# Shaping an antibody against a bacterial chaperone

An arginine on a helix, with a charged tip and a long nonpolar stem, stands out in the site on this target, a chaperone from Pseudomonadota.

Target sequence: MTQTAIKKAASAAGSQSALARHLKVTPQAVQKMCATGRVPAERVLDIERLTGVHRSELRPDLYPSIPEEAGCCDAKYARHSFAPVVN

Starting antibody Fv: VH: QVQLVQSGAEVKKPGSSVKVSCKASGGSIDAVVYSWVRQAPGQGLEYLGEVKLLLDIVNYNKKFKGRVTITADKSTSTAYMELSSLRSEDTAVYYCARLRGRYYGGRTSKMYWGQGTMVTVSS VL: DVVMTQSPLSLPVTLGQPASISCRSSQSLYHEFFGLELNWFQQRPGQSPRRLIYKASNRDSGVPDRFSGSGSGTDFTLKISRVEAEDVGVYYCMQSRQLPHTFGQGTKLEIK

Predicted complex (target, then binder):
């Protein structure tokens, strides 16, 4: 489900090994992330910071799609407003 | 809002080097790419190279093989481009550009440009 | 290197009328992860370039909606629905699919 996002991040970093070097993890750890599509929660923000791949693509379960960020990009494409329905 | 301020115009002799700076005011350093582009008088745009700030990845246009050096200083938010072995054909305005992308949905945020630095190479 | 070819190179337009600029690449600009890596820039007289469009069809922040981009693979178009006086300048396409990134020759837009 999120395999495309971590592979996109590795591509943006140039290679899996390059991404691993900057995350200070083994190349095998990044390879496993790419193979399984699972990105450890503690790595999500560092990967976003390094590569620009958004946290909500890497772990949508932890970071739902968010409304437009100030000074960012595309209000009409990124804006989701989900008020709690059950309250 | 980011502003990019480049160093001032330079007049250089053939065979020397020039180093142009590009200082960013404000903005996050996350996922930042500084790009360098030049424009000879009356001509189009030409890509020189880029640096991906936090990744320390530098890409060069092979046309300039060995003559262009691109660096950045994270602590001062300043990118540098050095061109060596200058020739009259290197006379141009040199621009830096800064992109801080969010790749969510395949989109990037906004590209900012410096004011340009005229480099004149003459005997 | 990927060759980018623009047409026309000179484009005189009457105020309020549409304008269309073509850009063709020598290779496909499609990336499986990043989409179409085609960009449009505007350079007004005496000014730095300004990005108008990225990924073939997405407007950069602050770009008026009269500017639109379209295309696929190797054939791309920038359209201005109603030309205004402030649109005078040179327009460049640029591919970011392969290194080195390369620009088209530019299209000079002038008001008749």
């Amino acid at each position: 489900m999120t395999q495309t996002a971590i592979k996109k991040a590795a591509s943006a970093a140039g290679s899996q090994s390059a991404l691993a070097r900057h995350l200070k993890v083994t190349p095998q750890a990044v390879q496993k992330m790419c193979a399984t599509g699972r990105v450890p929660a503690e790595r999500v923000l560092d990967i976003e910071r390094l590569t620009g791949v958004h946290r909500s693509e890497l772990r949508p379960d932890l970071y739902p799609s968010i409304p437009e960020e100030a000074g960012c990009c595309d209000a009409k494409y990124a804006r989701h407003s989900f008020a709690p329905v059950v309250n | 809002q980011v502003q990019l301020v480049q160093s001032g115009a330079e007049v250089k002799k053939p065979g020397s080097s020039v180093k142009v700076s590009c200082k960013a005011s404000g903005g996050s350093i996350d996922a930042v790419v500084y790009s360098w582009v030049r424009q000879a008088p009356g001509q189009g745009l030409e890509y020189l190279g880029e640096v991906k700030l936090l990744l320390d990845i530098v890409n060069y246009n092979k046309k300039f093989k060995g003559r262009v050096t691109i660096t950045a200083d994270k602590s001062t938010s300043t990118a540098y481009m050095e061109l060596s072995s200058l020739r009259s054909e290197d006379t141009a305005v040199y621009y830096c550009a800064r992109l801080r992308g969010r790749y969510y949905g395949g989109r990037t945020s906004k590209m900012y440009w410096g004011q340009g630095t005229m480099v004149t190479v003459s005997s | 290197d990927v060759v980018m070819t623009q047409s026309p190179l000179s484009l005189p337009v009457t105020l309020g009328q549409p304008a269309s600029i073509s850009c063709r690449s020598s290779q496909s600009l499609y990336h499986e992860f990043f989409g179409l890596e085609l960009n449009w820039f505007q350079q007004r007289p005496g000014q730095s370039p300004r990005r108008l469009i990225y990924k073939a069809s997405n407007r950069d922040s602050g770009v008026p909606d009269r500017f639109s981009g379209s295309g696929s693979g190797t054939d791309f178009t920038l359209k201005i629905s109603r030309v205004e006086a402030e649109d005078v300048g040179v327009y460049y396409c640029m591919q970011s699919r392969q290194l080195p990134h390369t620009f088209g020759q530019g299209t000079k837009l002038e008001i008749k």

All structures here are predicted, and each substitution's effect is inferred from computation rather than measured. Binder residues are marked heavy or light and numbered sequentially along each chain; unmarked residues are the target's. Each design is compared with the parent, the best design so far.

## Design 1

Problem: The starting antibody has no reliable pose, so its contacts are unknown. What does heavy A31->S in CDR-H1 do?

Solution: The modelled interaction gets stronger, and this design becomes the parent. The serine hydrogen-bonds to the backbone of E48, R49 and G52, and its own backbone bonds to that of R49. A small hydroxyl probably suits the exposed backbone at this helix end, helping a pose settle.

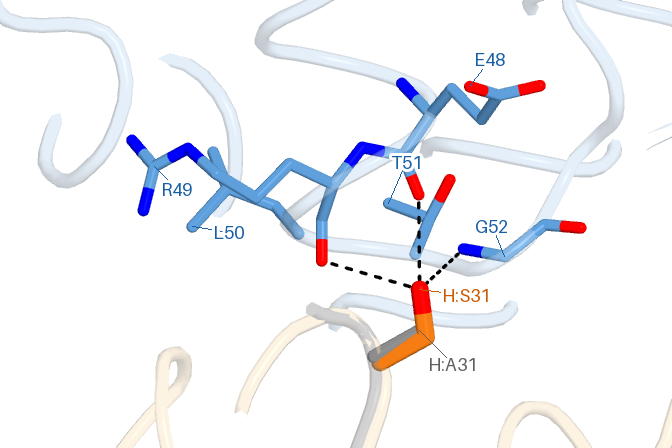
Heavy A31->S beside E48, R49 and G52, with the old side chain gray, the new one orange and target residues blue. Throughout, dashed lines are the polar contacts of just the one model drawn; the text goes by what most predictions agree on, which may be fewer bonds.

## Design 2

Problem: Heavy Y104 in CDR-H3 has no consistent target contact. What follows from heavy Y104->S?

Solution: The modelled interaction is about the same, so the parent stays. Serine finds no partner either. The pose shifts and the heavy S31 side chain loses its hydrogen bonds, suggesting that they are dispensable.

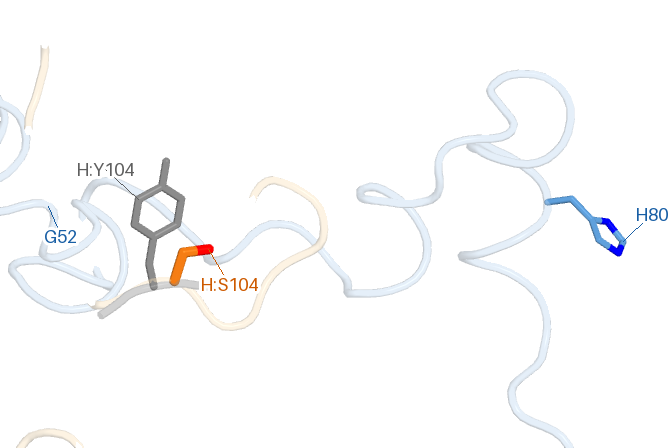
Heavy Y104->S with G52 and H80.

## Design 3

Problem: Light F34 in CDR-L1 rests against K8. What happens when light F34->Y adds a hydroxyl?

Solution: Little changes in modelled strength, and the substitution is dropped. In a shifted pose, tyrosine still lies on K8 and adds a hydrogen bond to its backbone, which may only repay the cost of shedding water.

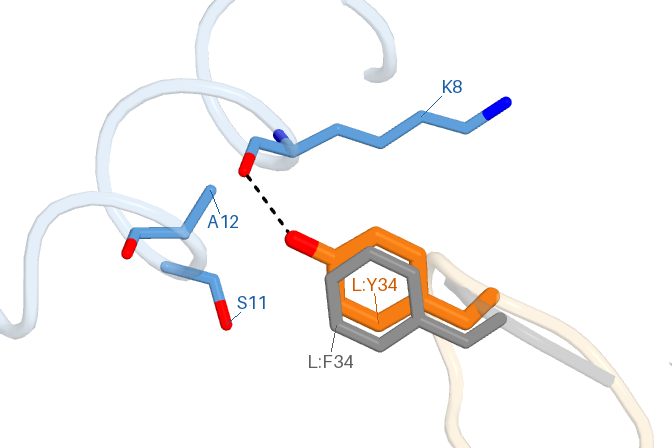
Light F34->Y with K8, S11 and A12.

## Design 4

Problem: Heavy Y103 in CDR-H3 has no stable partner in the parent. How does heavy Y103->S fare?

Solution: The modelled interaction holds level, and the parent remains. Serine makes no lasting contact, while a shift again removes the side-chain bonds of heavy S31. The ring apparently contributes little in this parent's pose.

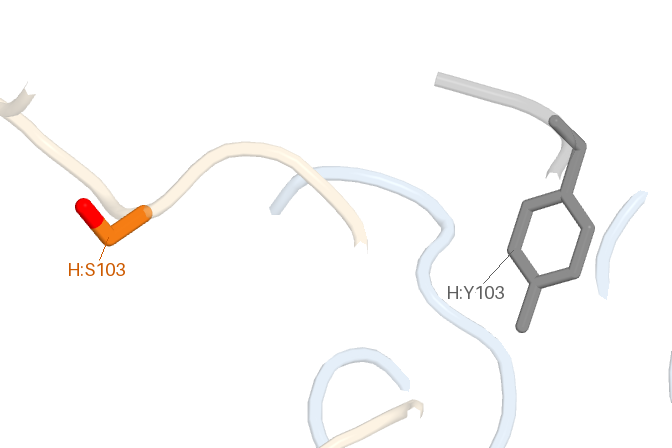
Heavy Y103->S, with the old binder laid onto the new pose and no target residue close enough to draw.

## Design 5

Problem: In CDR-H2, heavy L54 leans on R49, while heavy L55 nestles against A13, H22 and L50 and makes a backbone hydrogen bond to H22. What comes of heavy L54->F with heavy L55->W?

Solution: The modelled interaction gets much weaker, and both leucines stay. No reliable pose remains. The aromatic rings may be too bulky for this patch, though either substitution could be responsible.

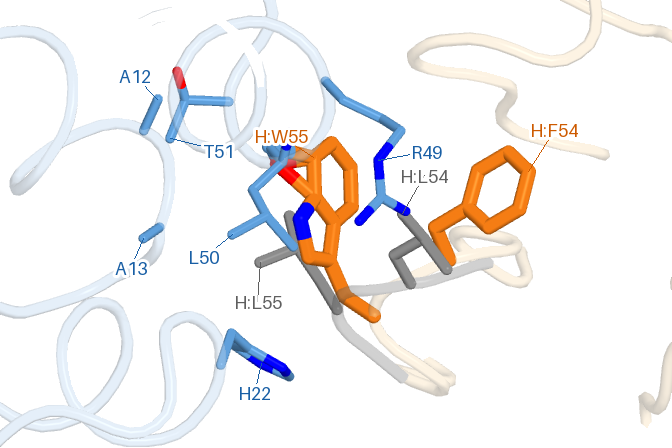
Heavy L54->F and heavy L55->W with A13, H22, R49 and L50.

## Design 6

Problem: Heavy Y104 lacks a steady partner, and light F33 in CDR-L1 lies along T4, K7, K8 and S11. What do heavy Y104->G and light F33->Y do together?

Solution: The modelled interaction strengthens, and both carry forward. The glycine grazes G52 and E57, the tyrosine covers T4, K7 and K8, and the shifted pose gives up the side-chain bonds of heavy S31. Glycine may let the loop approach more closely, but the substitutions' effects cannot be separated.

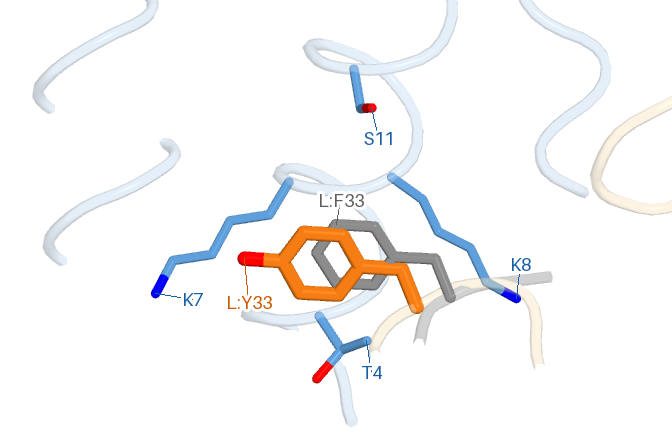
Light F33->Y with T4, K7, K8 and S11.

## Design 7

Problem: Heavy K52 in CDR-H2 hydrogen-bonds to the A12 backbone, and heavy T108 in CDR-H3 brushes E68. What about heavy K52->R with heavy T108->N?

Solution: The pair weakens the modelled interaction and is discarded. The pose moves, leaving arginine only skimming A12, while asparagine still brushes E68. The lost lysine bond is a plausible cause, although it is not tested alone.

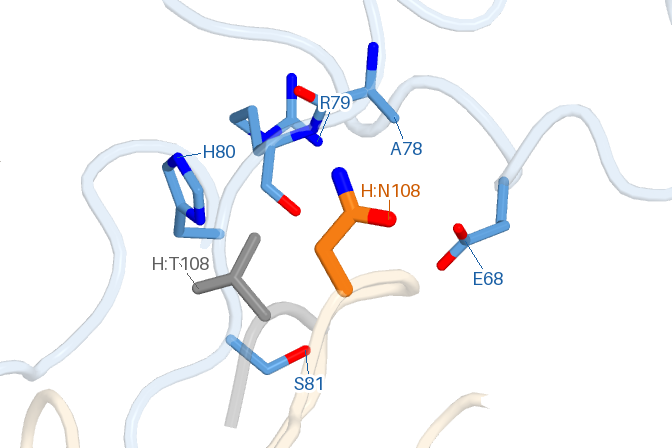
Heavy T108->N with E68, R79 and H80.

## Design 8

Problem: Heavy L54 sits against R49, and light Y33 against T4, K7 and K8. How do heavy L54->V and light Y33->T fare?

Solution: A far weaker modelled interaction leaves the parent in place. The design has no dependable pose. Both replacements are shorter and branch near the backbone, so one or both may fail to reach the target's helices.

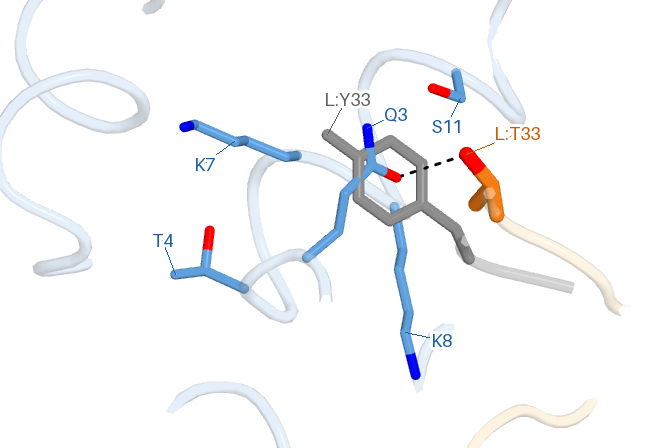
Light Y33->T with T4, K7, K8 and S11.

## Design 9

Problem: Neither heavy V58 in CDR-H2 nor light E37 in CDR-L1 touches the target consistently. What follows from heavy V58->I with light E37->Q?

Solution: The modelled interaction gets stronger, making this the parent. Isoleucine has no steady contact and glutamine only grazes A83, but the pose changes. Heavy Y103 now forms backbone-to-backbone hydrogen bonds with G52 and H54, and heavy R107 bonds to the G52 backbone. The benefit therefore seems indirect, through the seating of CDR-H3.

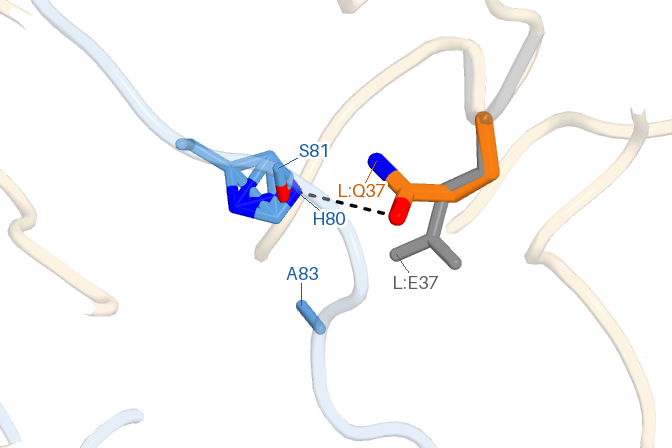
Light E37->Q with H80, S81 and A83, the old binder laid onto the new pose.

## Design 10

Problem: Besides its backbone bonds, heavy Y103 now presses against K8, G52 and V53. Light Y54, in the framework, skims H80. What do heavy Y103->V and light Y54->L do?

Solution: The modelled interaction weakens sharply, and neither is kept. In an altered pose, valine merely grazes E48 and R55, and leucine meets A78. Heavy R107 loses its hold on G52 and H54, although heavy S31 regains its side-chain bonds. The heavy Y103 ring, expendable in design 4, probably supports the newer pose, but the light substitution may share the blame.

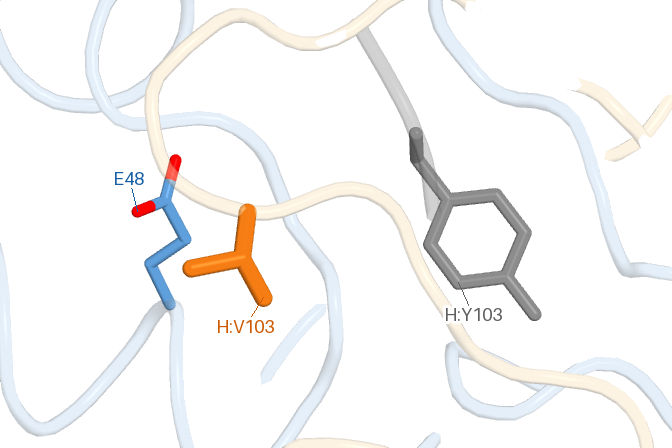
Heavy Y103->V with E48, the old binder laid onto the new pose.

## Design 11

Problem: In CDR-H3, heavy L99 contacts F82, while heavy R107 forms a salt bridge with E48, bonds to the G52 backbone and lies against H54. What comes of heavy L99->Q with heavy R107->Y?

Solution: The result is a weaker modelled interaction, so the parent stands. Glutamine has no stable contact, and tyrosine rests on H54 and Y77 without arginine's polar links. As the pose shifts, heavy Y103 loses its backbone bonds. Losing the charge pair, the nonpolar contact with F82 or both may unseat the loop.

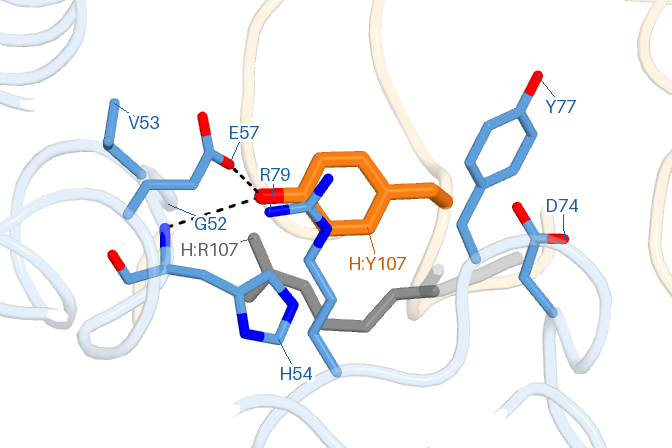
Heavy R107->Y with G52, H54 and Y77.

## Design 12

Problem: Heavy G104 lightly touches H54 and E57, and heavy M111, also in CDR-H3, rests on F82. How do heavy G104->L and heavy M111->Y fare?

Solution: The modelled interaction becomes much weaker, and both are dropped. Leucine only brushes G52 and H54, and tyrosine has no steady partner. The shifted pose costs heavy Y103 its bond to H54, and heavy R107 its contacts with G52 and H54. Extra bulk at either position may displace the loop.

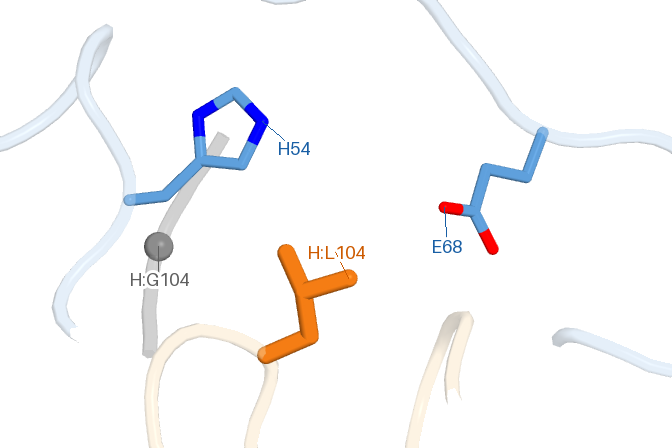
Heavy G104->L with H54 and E68, the old binder laid onto the new pose.

## Design 13

Problem: Heavy S109 in CDR-H3 just reaches H80, as light Q37 does A83. What happens with heavy S109->E and light Q37->T?

Solution: Together they weaken the modelled interaction greatly, and the parent is retained. Neither new residue holds a contact, and heavy R107 lets go of G52 and H54 as the pose moves. The faint original contacts hardly explain so large a loss; a disturbed loop shape might.

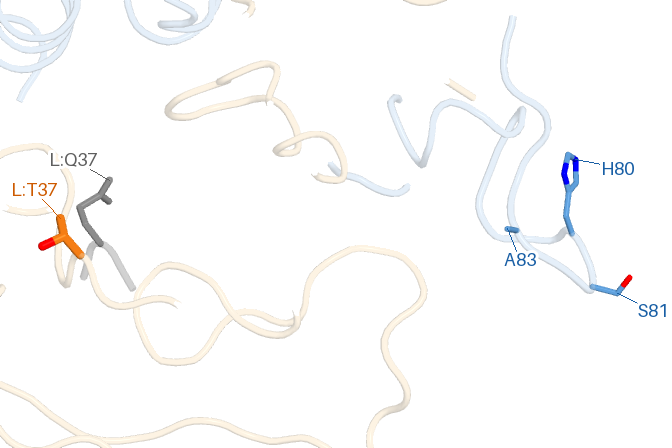
Light Q37->T with H80, S81 and A83.

## Design 14

Problem: Heavy G101 in CDR-H3 grazes T51 and G52. What does heavy G101->Q do?

Solution: The modelled interaction grows stronger, and this design becomes the parent. The pose shifts, yet glutamine grazes the same residues, so the contacts do not explain the gain.

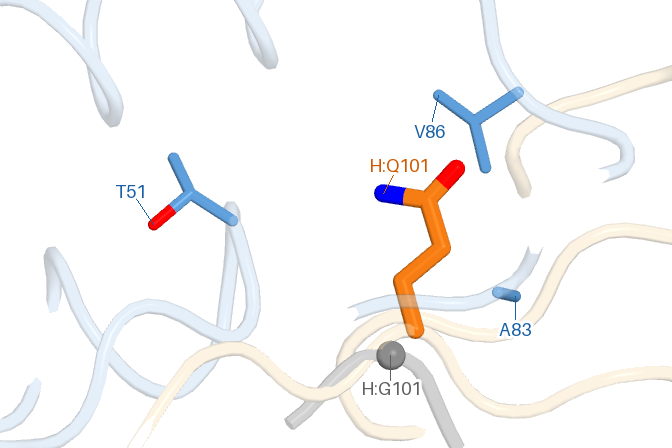
Heavy G101->Q with T51, A83 and V86.

## Design 15

Problem: Heavy Q101 has only glancing contact with T51 and G52. What follows from heavy Q101->R?

Solution: The modelled interaction is essentially unchanged, so glutamine stays. Arginine hydrogen-bonds to the A12 backbone, but the pose moves and heavy I57 comes off A13. Gain and loss may cancel.

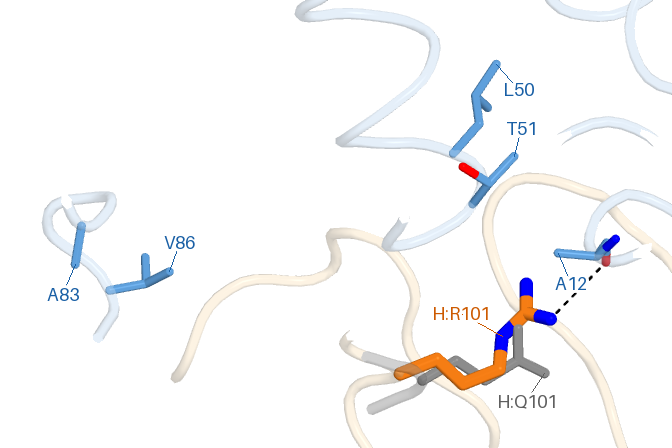
Heavy Q101->R with A12, L50 and T51.

## Design 16

Problem: Light Q37 has no consistent contact in the current parent. What does the reversal light Q37->E do?

Solution: Modelled strength stays about level, and the parent is kept. The pose shifts, and glutamate also finds no partner. This hints that heavy V58->I matters more in design 9, though the parent has since changed.

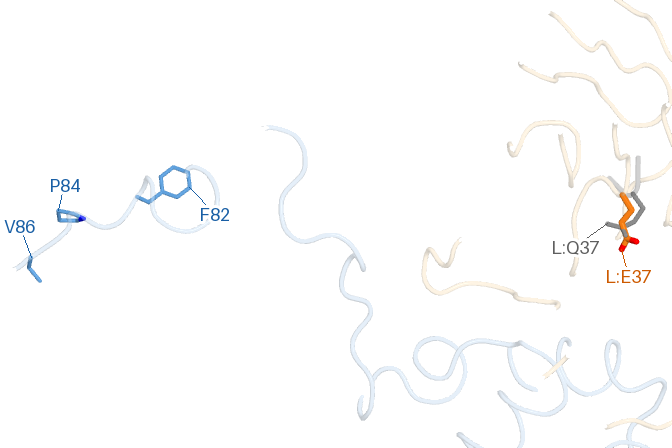
Light Q37->E with F82, P84 and V86.

## What this target wants

Design 14 is the overall best, with a confidently predicted interface and a far stronger modelled interaction than the start. It carries heavy A31->S, V58->I, G101->Q and Y104->G, plus light F33->Y and E37->Q.

Final sequence: VH: QVQLVQSGAEVKKPGSSVKVSCKASGGSIDSVVYSWVRQAPGQGLEYLGEVKLLLDIINYNKKFKGRVTITADKSTSTAYMELSSLRSEDTAVYYCARLRQRYGGGRTSKMYWGQGTMVTVSS VL: DVVMTQSPLSLPVTLGQPASISCRSSQSLYHEYFGLQLNWFQQRPGQSPRRLIYKASNRDSGVPDRFSGSGSGTDFTLKISRVEAEDVGVYYCMQSRQLPHTFGQGTKLEIK

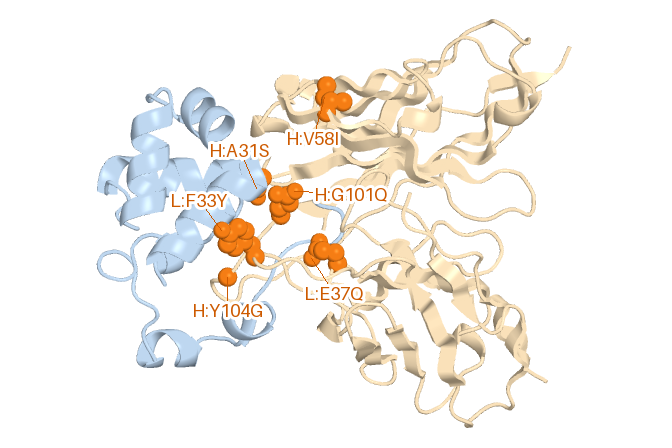
The final complex, with the target pale blue, the binder pale orange and side chains that differ from the start as orange spheres.

The predictions favor a CDR-H3 seated along the target loop from G52 to H54. Heavy Y103 supplies an aromatic ring and backbone hydrogen bonds, and heavy R107 a positive charge for E48. Glycine at heavy 104 fits this arrangement, while glutamine or arginine serves at heavy 101.

On the helices, they favor serine at heavy 31 beside the R49 backbone, leucine at heavy 54 against R49, leucine at heavy 55 against A13, H22 and L50, and lysine at heavy 52 for the A12 backbone. Aromatic rings at light 33 and 34 cover the helix face around K8. Isoleucine at heavy 58 may help indirectly.

The warnings all come from paired substitutions, so individual blame is uncertain. The predictions argue against resizing the CDR-H2 leucines, exchanging heavy K52 for arginine, shrinking light Y33 or a seated heavy Y103, and removing the charge of heavy R107. They also disfavor replacing heavy L99 or heavy M111, which meet F82 in design 9, and combining glutamate at heavy 109 with threonine at light 37. An added hydrogen bond does not by itself ensure a stronger modelled interaction.